The starting design is a 67-residue minibinder that lays two helices against its target, a bacterial diadenosine hexaphosphate hydrolase.

Target sequence: MRYELAATTFVFNGDRFAIHFHEKVKKWLPPGGHVEQNELPHEAAIREVLEELGVKPRLLFNSSPDYGIETVPLPVAILVENIDGEHCHTDMIYAAVSDSETIIEPFSWVTIEEAELMGAPKDVVVLAKECLEIVRKAGSRQQPSSHPHKSL

Starting binder: QLKLSELKKLYEQAYRQAEKELKKRLKEVKKNGNLSKKELEELEDKAEAEFFNRAFKLFKALKKKAQ

The predicted pose of the binder on its target:
């Protein structure tokens, strides 16, 4: 059995996340792809989002303790996906936000309800719910602040 | 705000419209090509993906009109 690393990112704009119907996998999926040689999984997540959606994501993750060595953003989940019986993906799942509404076709912003209606896989629906909860918690910690860093 | 039953009807409408286009495209591909089995499968996979993505785009347009 051969294992390869992949990264998949649930990018939210409000309560909507980006998915498309993937030509080869034949499923509604968020952006993602293989982790390349000499690349960290969170770097692959950001690269795939930029390449596939045309937006710069902000990853949401729990902070790590100071171990005295460099740490990386934690994924929300890690899944093993059997591709063809001889090849598996270890899929690193990230939650992210983007303020940009413009994304590259064929991706679309969908609610979780819409994703279910369209027949998205159960794991996509469950993970989208988990990621949305993380997005909402990050937003709910927001105080009425006069310090927004809105992009120009 | 649309109820789930209304959303389902709009999605079914969009799906049927996109499905009609898919069926026509697949007939043309099979009719006009001396394609290998692999080439035919690749074209069908592409057409299927375009169908699903188009069905959702049509659904979004119908949803906006209904609001």
């Amino acid at each position: 059995m051969r294992y390869e690393l992949a990264a998949t990112t649930f990018v939210f704009n409000g309560d909507r996340f980006a998915i498309h119907f993937h030509e080869k996998v034949k499923k509604w999926l968020p952006p993602g792809g293989h982790v390349e040689q000499n690349e960290l999984p969170h770097e692959a997540a950001i690269r795939e989002v930029l390449e596939e959606l045309g937006v710069k994501p902000r990853l949401l993750f729990n902070s790590s303790p100071d171990y005295g060595i460099e740490t990386v953003p934690l994924p929300v989940a890690i899944l093993v996906e059997n591709i063809d019986g001889e090849h598996c993906h270890t899929d690193m799942i990230y939650a992210a936000v983007s303020d940009s509404e413009t994304i590259i076709e064929p991706f679309s912003w969908v609610t979780i309800e819409e994703a279910e209606l369209m027949g998205a896989p159960k794991d996509v629906v469950v993970l989208a719910k988990e990621c949305l909860e993380i997005v909402r918690k990050a937003g709910s910690r927001q105080q009425p602040s006069s310090h927004p860093h809105k992009s120009l | 705000q649309l109820k789930l039953s209304e959303l389902k009807k709009l999605y079914e409408q969009a799906y049927r419209q996109a499905e009609k286009e898919l069926k026509k495209r697949l007939k043309e591909v099979k009719k006009n090509g001396n394609l290998s089995k692999k080439e035919l499968e690749e074209l069908e996979d592409k057409a299927e993906a375009e169908f699903f993505n188009r069905a959702f785009k049509l659904f979004k347009a119908l949803k906006k009109k209904a609001q």

The binder's first helix meets a target helix at Glu113, Leu117 and Met118. Its second makes most of the contacts, running from the target's Glu23 and Lys26, across Phe21 and Trp28, to Glu114. Every structure and outcome here is a model's prediction, with no experiment behind it. Each candidate edits the incumbent, the best binder so far.

The first candidate changes phenylalanine 52 to methionine, phenylalanine 59 to tyrosine and lysine 60 to histidine. This is expected to help, and it becomes the incumbent. Met52 keeps the contacts with target Phe21 and Trp28, while Tyr59 trades contact with target Leu117 for a hydrogen bond to Glu114. His60 has no steady partner. The new hydroxyl may be responsible, but no edit is isolated.

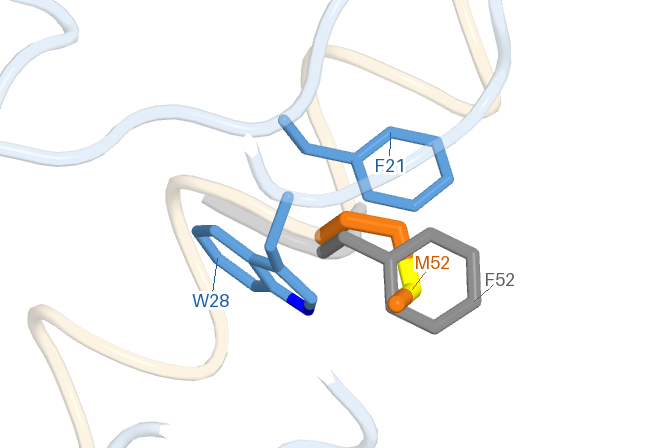
Phenylalanine 52 to methionine beside target Phe21 and Trp28, with the old side chain gray, the new one orange and target residues blue. Here and below, any dashes link polar atoms that lie close in one sampled model; the text goes by what most predictions agree on, which may be fewer bonds.

Changing aspartate 45 to glutamate, methionine 52 to glutamate and lysine 57 to leucine is expected to hurt badly. The binder has no reliable placement, so explanations rest on the old contacts. Glu52 would put charge against two target aromatics, and Leu57 cannot make the lysine's hydrogen bonds to target Ser108 and the Phe107 backbone.

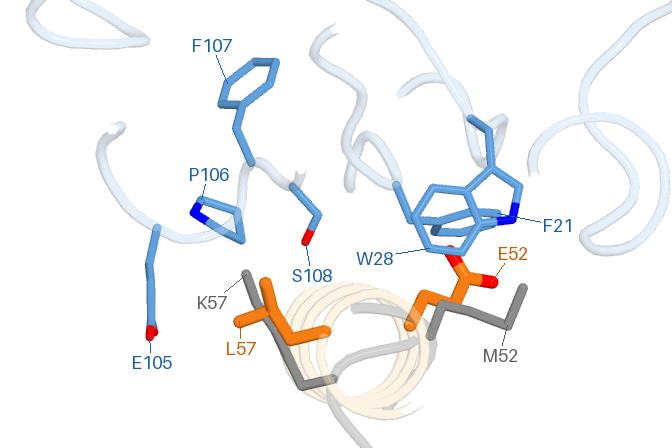
Lysine 57 to leucine and methionine 52 to glutamate, laid onto the incumbent's pose near target Phe21, Trp28, Phe107 and Ser108.

Next come tyrosine 11 to phenylalanine, glutamate 42 to aspartate and lysine 57 to glutamine, which are expected to hurt. Phe11 keeps target Met118 but loses Leu117, and Gln57 gives up both hydrogen bonds. A new salt bridge from Asp42 to target Lys24 apparently does not compensate.

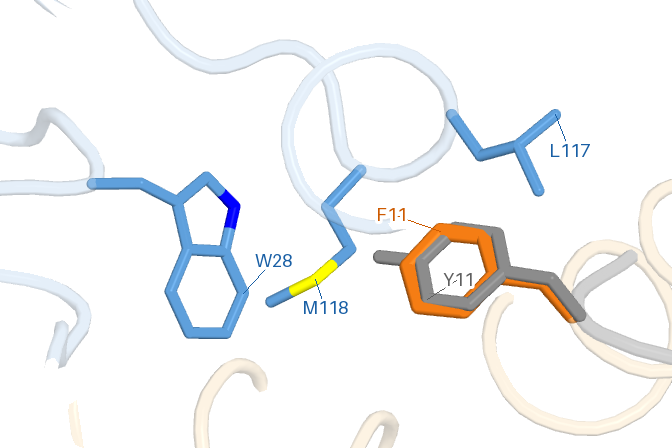
Tyrosine 11 to phenylalanine near target Trp28, Leu117 and Met118.

With tyrosine 11 to glutamate, aspartate in place of asparagine 53, and lysine 63 to tyrosine, the candidate is expected to hurt severely. No dependable pose emerges. Glu11 would bring charge to the target's greasy Leu117 and Met118, Asp53 lacks the amide that could donate a hydrogen bond to the target's Phe21 backbone, and Tyr63 forfeits a salt bridge with target Glu114.

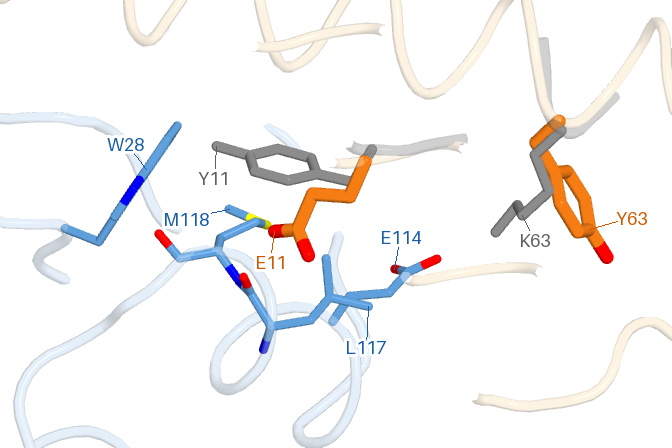
Tyrosine 11 to glutamate and lysine 63 to tyrosine, laid onto the incumbent's pose near target Glu114, Leu117 and Met118.

Leucine 7 to tyrosine, lysine 8 to glutamine and glutamate 42 to asparagine are together expected to hurt. All three positions lie at the fringe. Gln8 gains contact with target Leu117, while binder Leu4 leaves target Glu113. These small shifts do not clearly explain the loss.

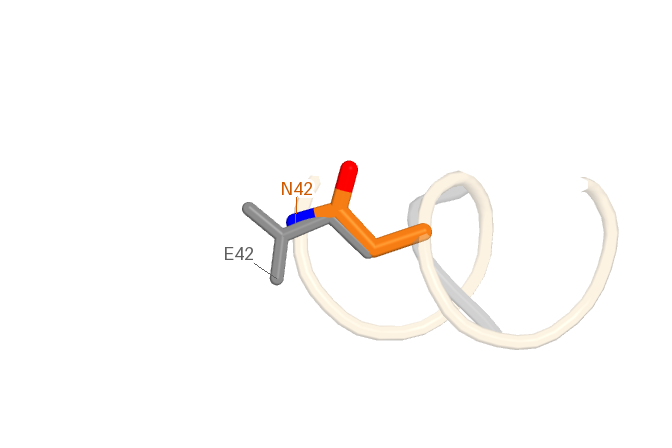
Glutamate 42 to asparagine, with no target residue close enough to draw.

The next candidate, with leucine 7 to alanine, tyrosine 11 to leucine and lysine 46 to glutamate, is expected to hurt a great deal. Leu11 still reaches target Leu117 and Met118, and Ala7 grazes Leu117. Glu46, however, sets a negative charge beside target Glu23, making repulsion a plausible contributor.

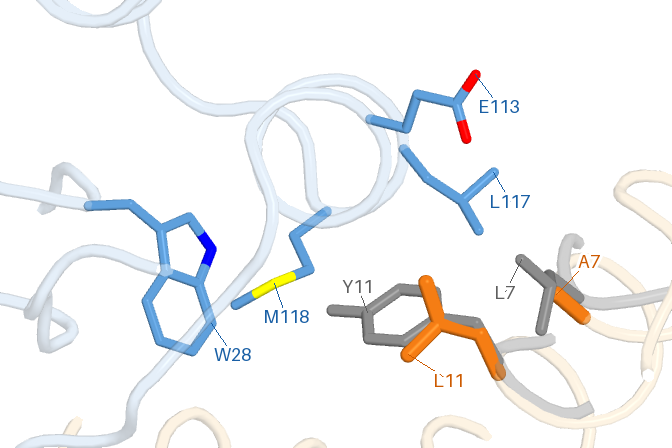
Tyrosine 11 to leucine and leucine 7 to alanine near target Glu113, Leu117 and Met118.

Changing glutamate 12 to alanine and phenylalanine 56 to valine is expected to help, giving a new incumbent. Position 12 has no steady target contact either way. Val56 gives up target Val110 and Glu114, keeps Ser108 and Met118, and gains Trp28. Binder His60 now hydrogen bonds to the target's Trp109 backbone, and binder Asn53 reaches target His20. The smaller side chain may let the helix settle closer, though Ala12 could also favor helix formation.

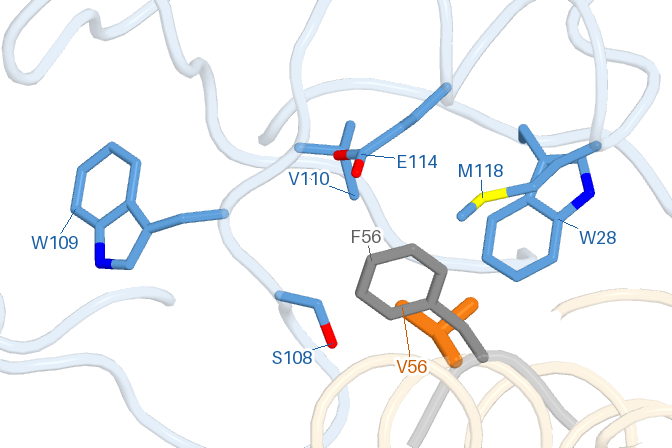
Phenylalanine 56 to valine among target Trp28, Ser108, Val110, Glu114 and Met118.

Leucine 22 to tyrosine with methionine 52 to glutamine is expected to make little difference, so the incumbent stays. Position 22 remains off the interface, and Gln52 still lies against target Phe21 and Trp28. That site seems to tolerate a neutral polar chain of methionine's length.

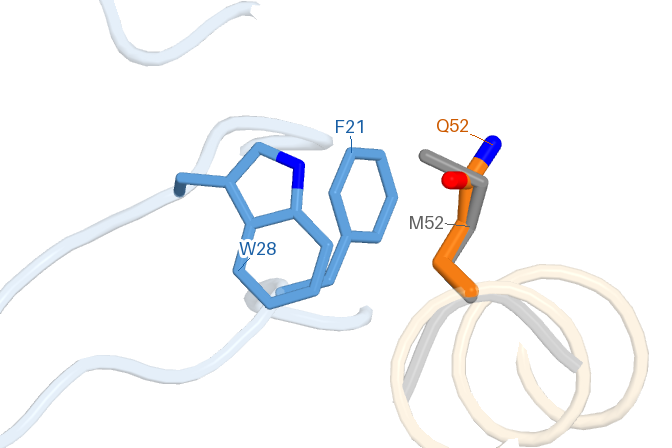
Methionine 52 to glutamine beside target Phe21 and Trp28.

Then come glutamate 48 to phenylalanine, glutamate 50 to aspartate and lysine 57 to arginine. They are expected to help and are carried forward. Phe48 surrenders a salt bridge with target Lys26 but offers target Phe21 an aromatic neighbor. Arg57 exchanges the lysine's hydrogen bonds for a salt bridge with target Glu105, and Asp50 has no steady contact. Either new pairing could explain the gain.

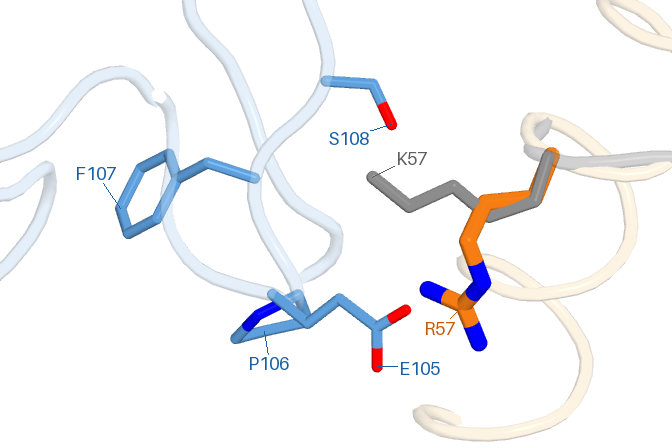
Lysine 57 to arginine near target Glu105, Pro106, Phe107 and Ser108.

Pairing tyrosine 11 to glutamate with aspartate 45 to glutamate is expected to hurt greatly. Glu11 sits against the target's nonpolar Leu117 and Met118, probably a poor home for a carboxylate. Glu45 keeps the salt bridge to target Lys26, but its extra length brings it near the like-charged Glu23. Binder Tyr59 and His60 also lose their existing hydrogen bonds, though His60 finds target Glu114.

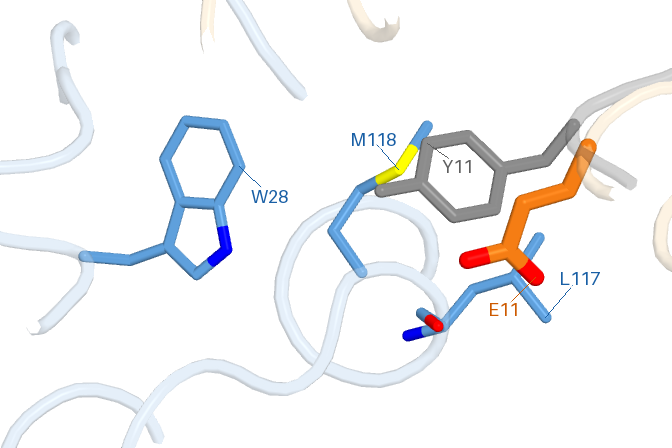
Tyrosine 11 to glutamate near target Trp28, Leu117 and Met118.

Leucine 4 to phenylalanine, asparagine 53 to isoleucine and valine 56 to isoleucine are expected to hurt heavily. Phe4 adds contact with target Leu117, but Ile53 loses target Phe21, including the backbone hydrogen bond, and Ile56 loses target Trp28. The hydrogen bonds from binder Tyr59 and His60 go too, suggesting a poorer fit along the helix.

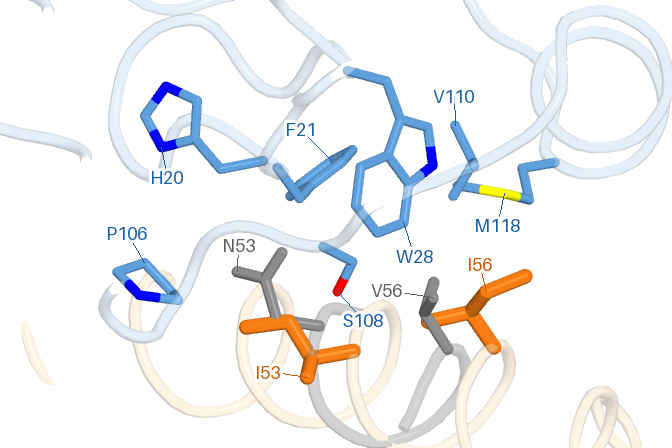
Valine 56 to isoleucine and asparagine 53 to isoleucine near target Phe21, Trp28, Pro106 and Met118.

Another candidate combines aspartate 45 to histidine, lysine 46 to histidine and valine 56 to phenylalanine, and is expected to hurt badly. His45 and His46 hydrogen bond to target Lys26 and Glu23 respectively, but the Lys26 salt bridge is gone. Phe56 resumes its original contacts while binder His60 loses target Trp109, consistent with bulk holding the helix away.

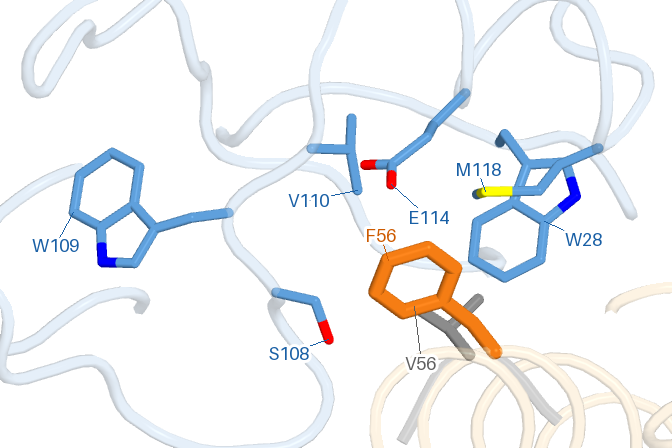
Valine 56 to phenylalanine among target Trp28, Ser108, Val110, Glu114 and Met118.

Making leucine 7 to lysine, glutamine 17 to methionine and arginine 57 to lysine is expected to leave things about level, and the incumbent holds. Lys7 gains a salt bridge with target Glu113, and Met17 stays off the interface. Lys57 swaps the target Glu105 salt bridge for hydrogen bonds to Phe107 and Ser108. Either basic residue seems workable there, unless Lys7 masks a loss.

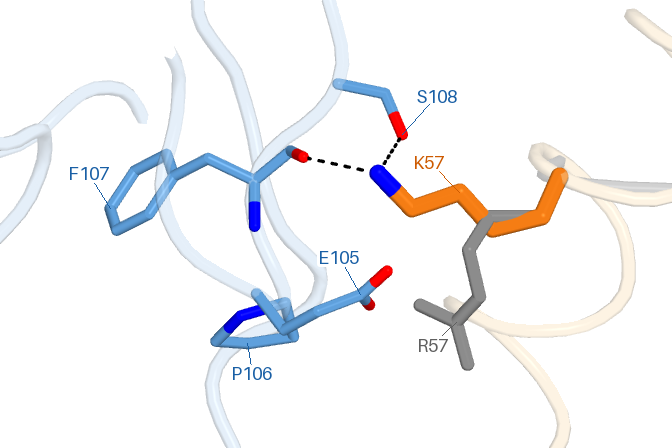
Arginine 57 to lysine near target Glu105, Pro106, Phe107 and Ser108.

For lysine 46 to tyrosine, tyrosine 59 to asparagine and histidine 60 to leucine, the verdict is that they are expected to hurt sharply. Tyr46 only brushes target Glu23, Asn59 appears too short to reach target Glu114, and Leu60's side chain cannot hydrogen bond to target Trp109. The binder shifts, plausibly because those anchors are missing.

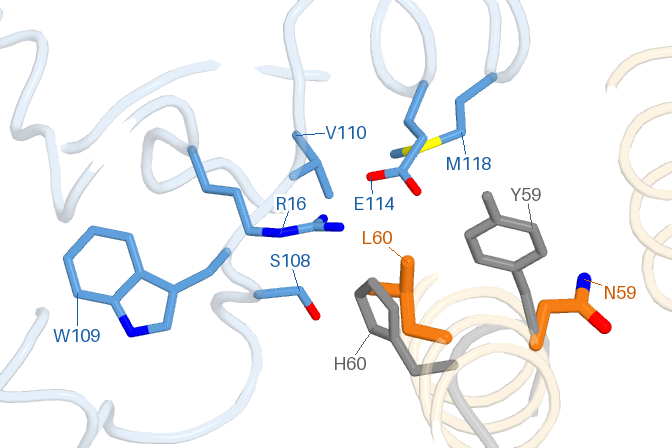
Histidine 60 to leucine and tyrosine 59 to asparagine near target Trp109, Glu114 and Met118.

Aspartate 45 to glutamate, alanine 49 to lysine and asparagine 53 to phenylalanine are expected to hurt severely. The model cannot place this binder with any certainty. Lys49 and Phe53 may crowd spots where smaller residues met target Glu23, Phe21 and Pro106, and Phe53 cannot preserve the hydrogen bond to the target backbone.

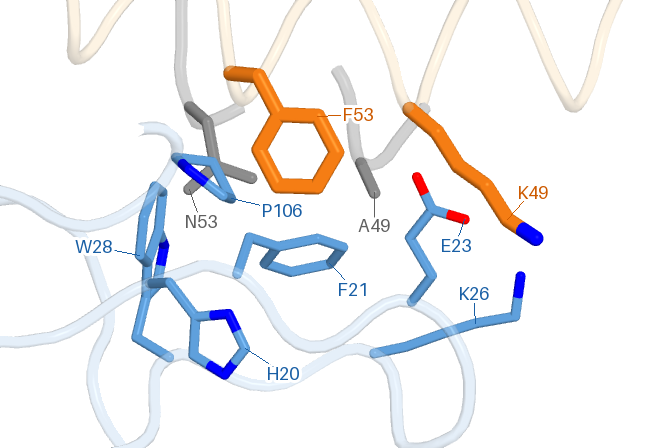
Asparagine 53 to phenylalanine and alanine 49 to lysine near target Phe21, Glu23 and Pro106.

A candidate with leucine 4 to asparagine, aspartate 45 to histidine and lysine 63 to arginine is expected to hurt greatly. The pose moves, Asn4 loses target Glu113, and His45 again reduces the salt bridge with target Lys26 to a hydrogen bond. Arg63 still pairs with target Glu114 but approaches the positive Arg16.

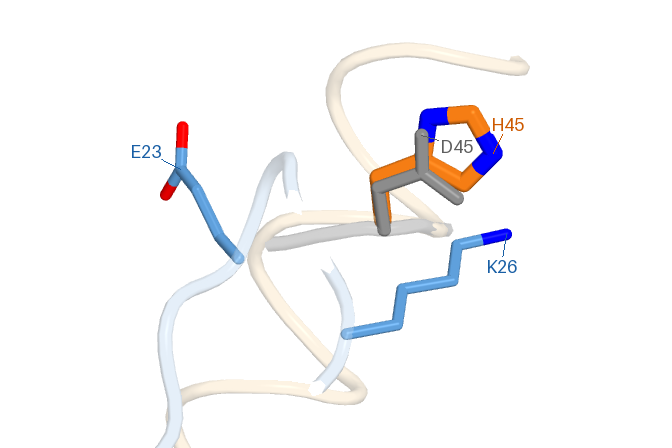
Aspartate 45 to histidine beside target Glu23 and Lys26.

Glutamate 42 to tyrosine, methionine 52 to leucine and tyrosine 59 to threonine are expected to hurt by a wide margin. Tyr42 remains peripheral and Leu52 keeps target Phe21 and Trp28. Thr59 loses target Glu114 and Met118, which, as with asparagine, suggests this position needs reach.

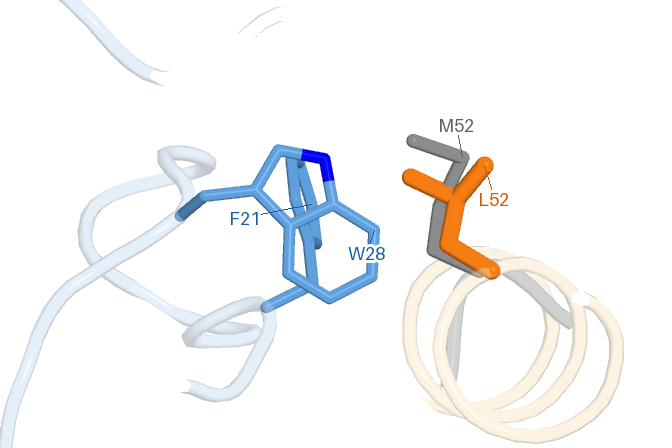
Methionine 52 to leucine beside target Phe21 and Trp28.

The best design overall is the incumbent carrying Ala12, Phe48, Asp50, Met52, Val56, Arg57, Tyr59 and His60. It is predicted to be far better than the start, with a confidently modelled interface.

Final binder: QLKLSELKKLYAQAYRQAEKELKKRLKEVKKNGNLSKKELEELEDKAFADFMNRAVRLYHALKKKAQ

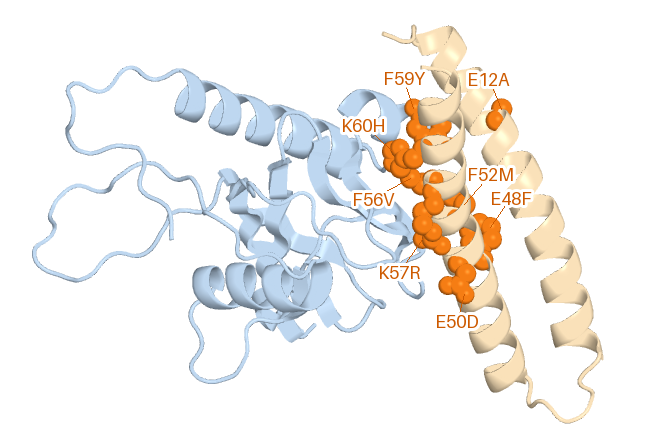
The final complex, with the target pale blue, the binder pale orange and side chains that differ from the start as orange spheres.

Because the edits came in groups, single-position preferences are inferences. The predictions favor uncharged cover for the target's Phe21, Trp28, Leu117 and Met118, supplied by binder Phe48, a flexible methionine or glutamine at 52, a compact Val56, and Tyr11. They also favor three hydrogen bonds from binder to target: Asn53 to the Phe21 backbone, Tyr59 to Glu114, and His60 to the Trp109 backbone.

Around those, the predictions favor matched charges: binder Asp45 for target Lys26, arginine or lysine at 57 near target Glu105, Lys46 beside target Glu23, and Lys63 for target Glu114. They argue against acids at binder positions 11, 46 and 52, extra bulk at 49 and 56, short side chains at 59, and replacing Tyr11, Asp45 or Asn53.